User: Here is a minibinder for a BON domain-containing protein from Methylobacteriaceae.

Target: MEDRYLRRFVVDELDYDPRVTAAHIGVAVENGVVTLTGHVASYAEKATAERIAMHVRGVRAVVDGVEVRYPDDCRIGDEELADRCVRAIAWDVTVPPGSVEIKVEKGCVTLSGWVERYDQKAAAERALRRLAGVADIVNLVGVCPAHNEAQA

Starting design: MSLKDIPKSLKRKILRALQRKEGDDLMDYSIEPSENDPNVIIAEVESASDEGPIFYYFQYISDDEIKLIIRVEIIKSR

How does it sit?

Reply: The binder's fourth strand pairs with a target strand, with backbone hydrogen bonds running from target G98 to V104. Binder I70 rests against target V86, I89 and V100, while binder K21 and R71 form salt bridges with target E101. From the third strand, binder Y57 hydrogen-bonds to D83 on a target helix. All structures and binding outcomes here are computed, not measured.

User: Does S77T in the binder do anything to binding?

Reply: Not really; it is predicted to be neutral. This loop serine only grazes target K106. Threonine hydrogen-bonds to target E105, to no evident benefit, so the starting design remains the running best.

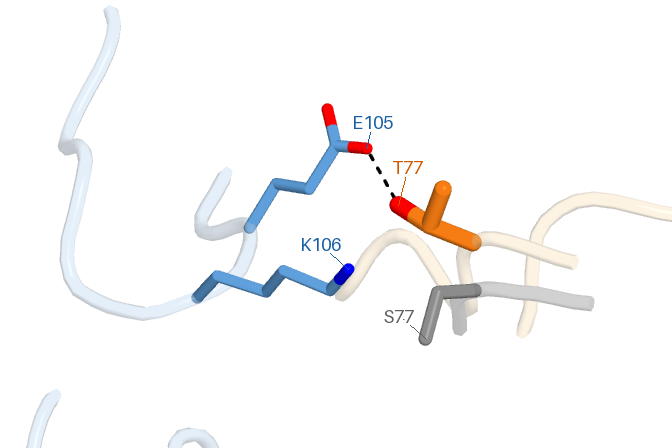
S77T beside target E105 and K106, with the old side chain gray, the new one orange and target residues blue. These views use one predicted model apiece and draw its polar contacts as dashes; some don't hold up in repeat predictions, and the text doesn't count them.

User: How should R71N/I75E rank against the running best?

Reply: Below it in predicted binding. Asparagine keeps the strand pairing but loses the salt bridge to target E101. Glutamate at 75 gains one with target K103, yet sits near the like charge of target E105. Binder Y57 also loses its hydrogen bond. Either mutation could be responsible, and neither is kept.

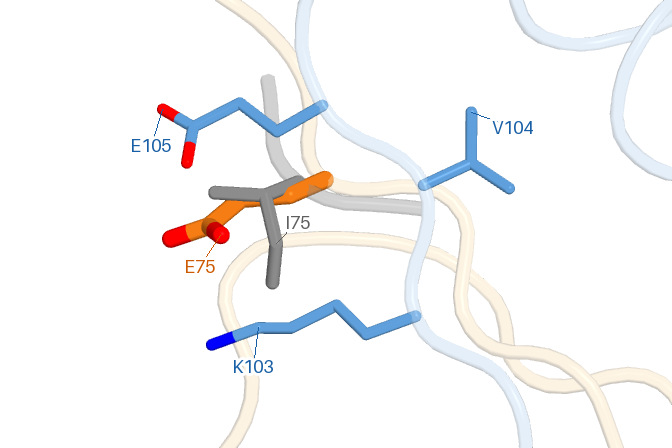
I75E with target K103, V104 and E105.

User: Is S34D likely to strengthen binding?

Reply: Yes, the prediction improves. The loop serine has no steady contact, whereas aspartate forms a salt bridge with target R87, probably adding an anchor away from the paired strands. Binder V72 also comes to touch target V86. S34D joins the running best.

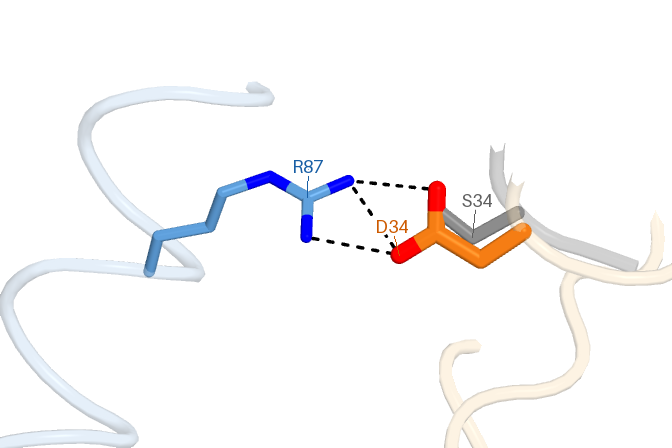
S34D with target R87.

User: True or false: S77D would cost some binding.

Reply: False; predicted binding is retained. In the running best, S77 hydrogen-bonds to target E105, and aspartate trades that for a salt bridge with target K106. One polar contact seems as good as the other, so serine stays.

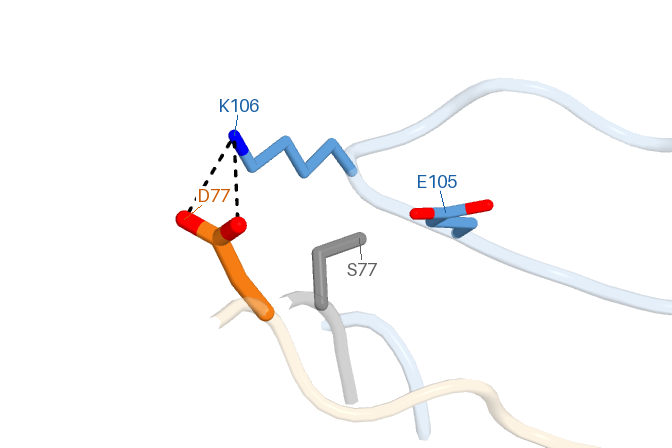
S77D with target E105 and K106.

User: What does Y57N/I74A do to binding?

Reply: It weakens predicted binding greatly, and the binder can no longer be placed reliably. Y57 normally meets target D83 and V86, and I74 lies against target D78 and E79. Shrinking both plausibly removes too much contact surface, though their shares cannot be separated. Both are dropped.

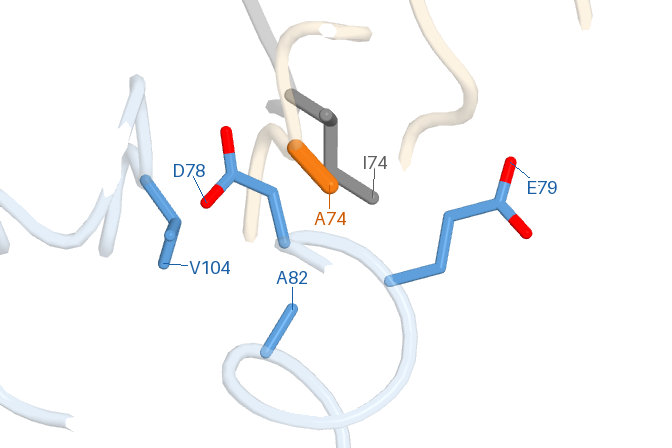
I74A with target D78, E79, A82 and V104.

User: Where should I69L/I70M rank?

Reply: Above the running best in the predictions. Both lie in the pairing strand. Leucine keeps the backbone bond to target G98 but gives up isoleucine's contact with target A90. Methionine still meets target V86, I89 and I102, though not V100. Its flexible chain may fit that hydrophobic patch better, but the contacts do not clearly explain the gain. The pair is carried forward.

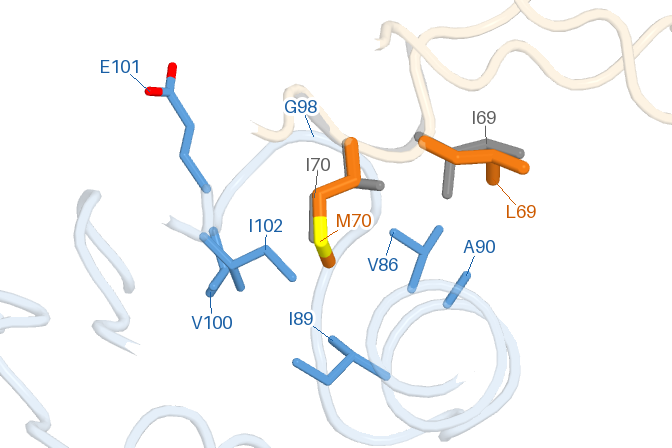
I70M and I69L with target residues including V86, I89, A90, G98 and I102.

User: Is D37N/Y57F likely to strengthen binding?

Reply: No, it is predicted to weaken it sharply. Loop position 37 only brushes target R87 and W91 with either residue. Phenylalanine keeps the contact with target V86 but lacks the hydroxyl that bonds to target D83. That is a plausible cause, although removing the charge at 37 may matter too. Neither is adopted.

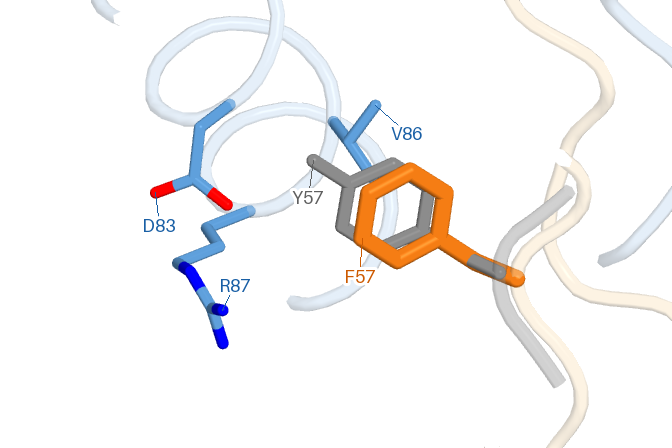
Y57F with target D83, V86 and R87.

User: True or false: E73Y/S77I would cost some binding.

Reply: True; the predicted loss is large. Tyrosine preserves the backbone bonds to target I102 and V104 but loses glutamate's salt bridge with target K103. Isoleucine at 77 loses serine's contact with target K106. Polar side chains seem to suit these lysines better, but neither mutation is isolated. The running best stands.

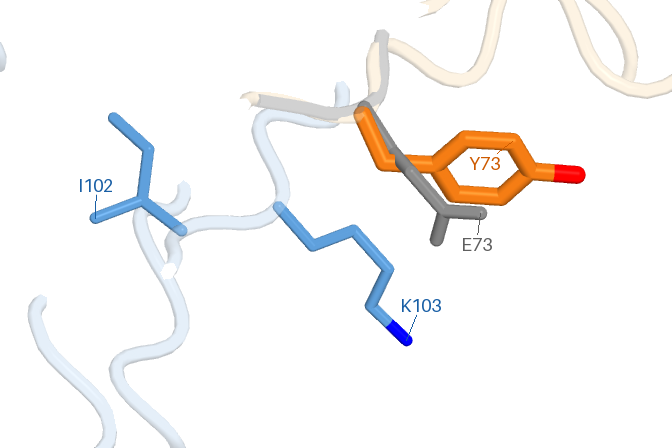
E73Y with target I102 and K103.

User: Does P53R affect binding at all?

Reply: Not really; the prediction stays about level. The loop proline scarcely reaches target E79, and arginine forms a salt bridge with it. Meanwhile binder F55 loses contact with E79 and binder Y57 sits less closely against target D83, which may cancel the benefit. Proline stays.

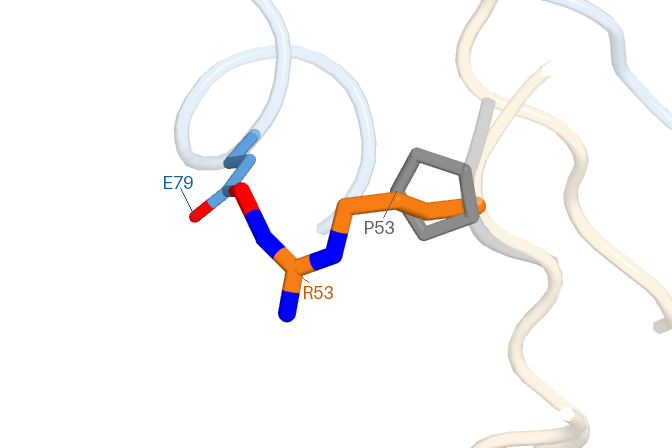
P53R with target E79.

User: How should L68F/I75L rank?

Reply: Lower than the running best in predicted binding. Phenylalanine still touches target G98, but the backbone hydrogen bond there is lost, perhaps loosening that end of the strand. Leucine at 75 retains its contacts with target V104 and E105 and adds K103. The pair is rejected.

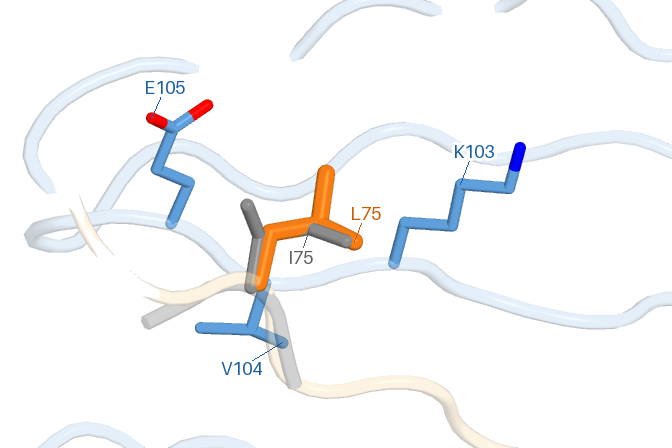
I75L with target K103, V104 and E105.

User: Is V72I/I75L likely to strengthen binding?

Reply: No, it is expected to weaken it. Isoleucine at 72 extends valine's contact with target I102 to A82 and V86, while leucine at 75 keeps the existing contacts. Nothing there explains the decline. Every replacement of I75 so far removes a beta-branched, strand-favoring residue, which may matter, but each comes with another mutation. Neither is kept.

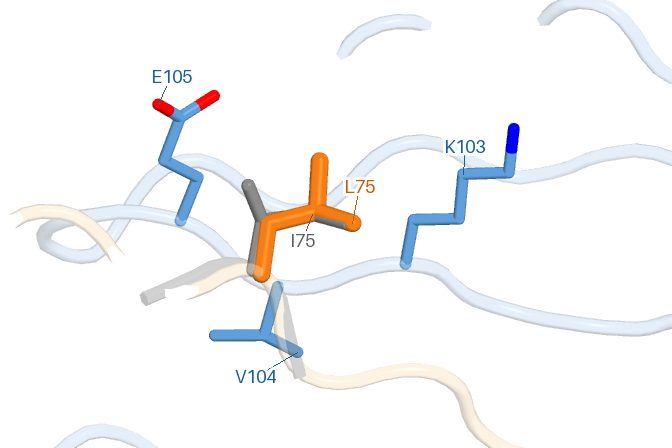
I75L with target K103, V104 and E105.

User: True or false: D34N/I74F would cost some binding.

Reply: True, and the modelled loss is large. Neutral asparagine gives up the salt bridge with target R87 and only skims target D83. Phenylalanine reaches beyond target D78 and E79 to A82 and V104, but binder Y57 loses its hydrogen bond, so the ring may crowd the interface. Both are discarded.

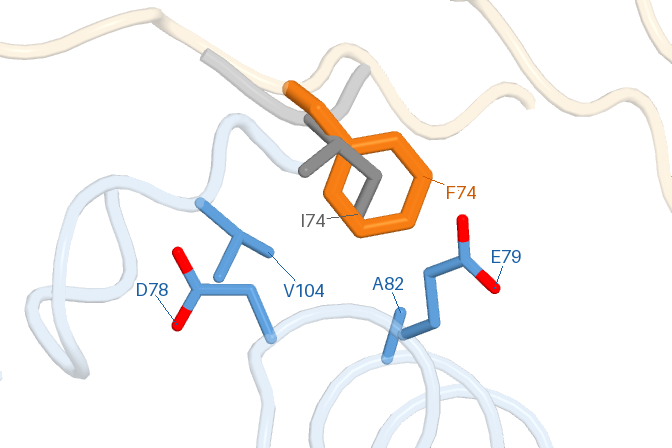
I74F with target D78, E79, A82 and V104.

User: Does D34N/L69V change binding?

Reply: Yes, it weakens predicted binding. Valine keeps leucine's backbone bond to target G98, while asparagine again forfeits the bridge to target R87. Together with the gain from S34D alone, this suggests the negative charge matters. The running best is unchanged.

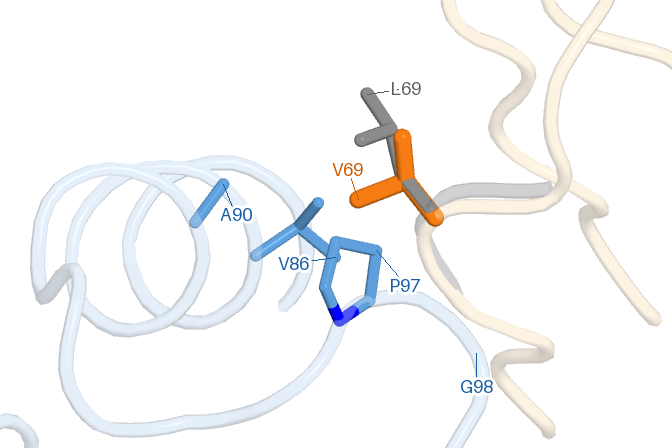
L69V with target V86, A90, P97 and G98.

User: Where should R71H rank?

Reply: Far below the running best in predicted binding. Histidine still touches target E101 and pairs with target I102, but it is shorter and mostly uncharged, and the salt bridge disappears. So do binder K21's bridge to E101 and binder L68's backbone bond to target G98. Arginine appears to steady the surrounding interface, and it stays.

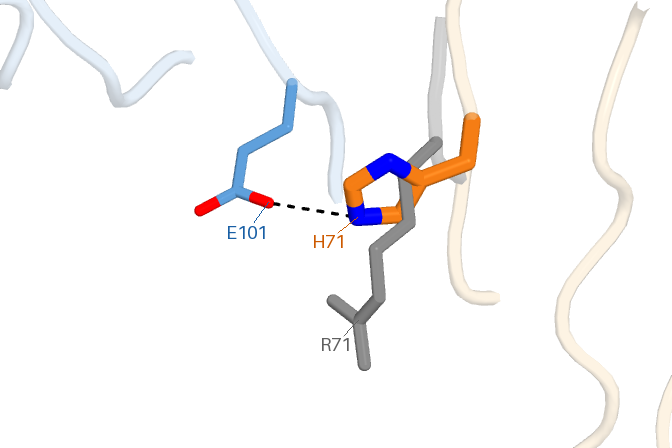
R71H with target E101.

User: Is N36K/I74V likely to strengthen binding?

Reply: Yes, according to the prediction. The loop asparagine only grazes target R87. Lysine lies along R87 despite their like charges and forms a salt bridge with target D83. Valine keeps isoleucine's contacts with target D78 and E79. The bridge is the likelier explanation, though valine may contribute. Both enter the running best.

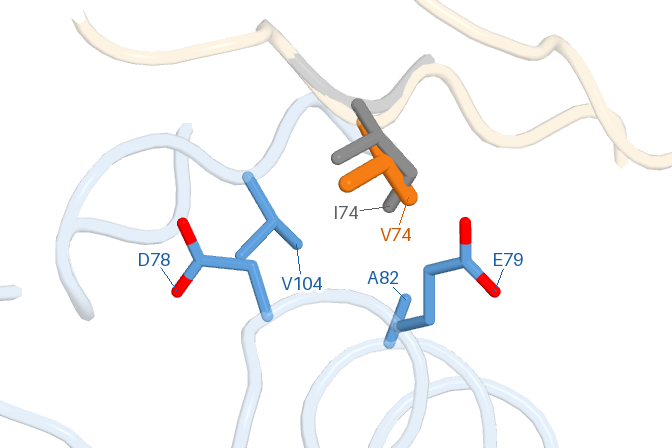
I74V with target D78, E79, A82 and V104.

User: True or false: K21L/K36N would cost some binding.

Reply: True; predicted binding falls. Leucine in the binder's first helix loses the salt bridge to target E101 and finds no steady contact. Returning to asparagine at 36 removes the bridge to target D83. Either loss could account for the drop, and both lysines stay.

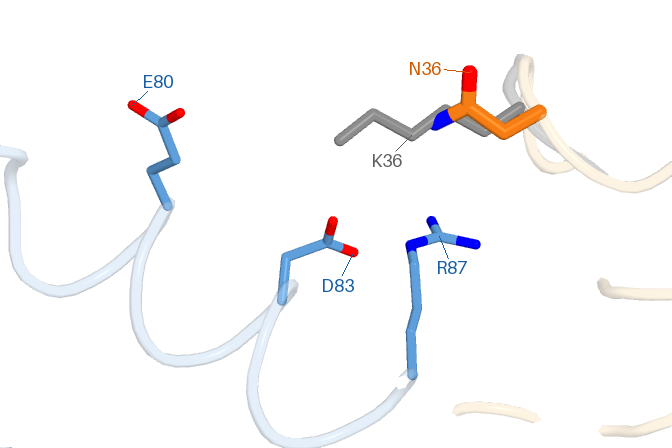
K36N with target E80, D83 and R87.

User: Which design is best overall?

Reply: The one carrying S34D/N36K/I69L/I70M/I74V. Its predicted binding is far better than the starting design's, and its interface is modelled with confidence.

Final design: MSLKDIPKSLKRKILRALQRKEGDDLMDYSIEPDEKDPNVIIAEVESASDEGPIFYYFQYISDDEIKLLMRVEVIKSR

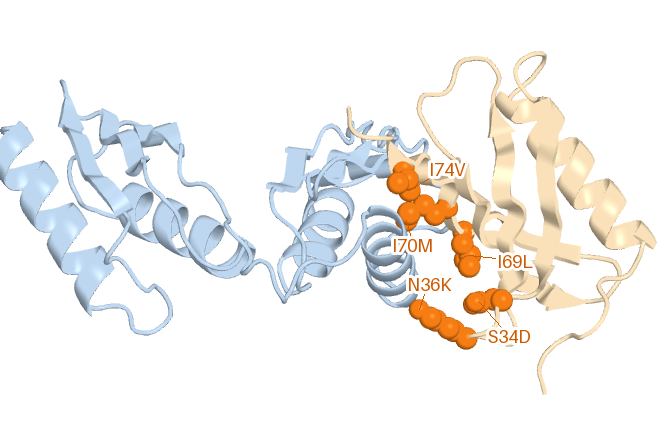
The whole final complex, with the target pale blue, the binder pale orange and side chains that differ from the start as orange spheres.

User: What does this target want from a binder?

Reply: The predictions favor a strand, binder positions 68 to 75, paired along target G98 to V104. It works best with hydrophobic side chains of moderate size: leucines at 68 and 69, methionine at 70 against target V86, I89, V100 and I102, valines at 72 and 74, and isoleucine at 75.

Around that strand, they favor complementary polar partners: binder R71 and K21 for target E101, binder D34 for target R87, binder Y57 and K36 for target D83, and binder E73 beside target K103. The evidence is clearest for R71 and D34, since each is tested by a single mutation.

Designs fare worse when they remove those charges or the Y57 hydroxyl, replace I75, or put aromatic rings at 68, 73 or 74, although most such evidence comes from paired mutations. Extra contact alone is not enough: new salt bridges from binder positions 53 and 77 bring no predicted gain.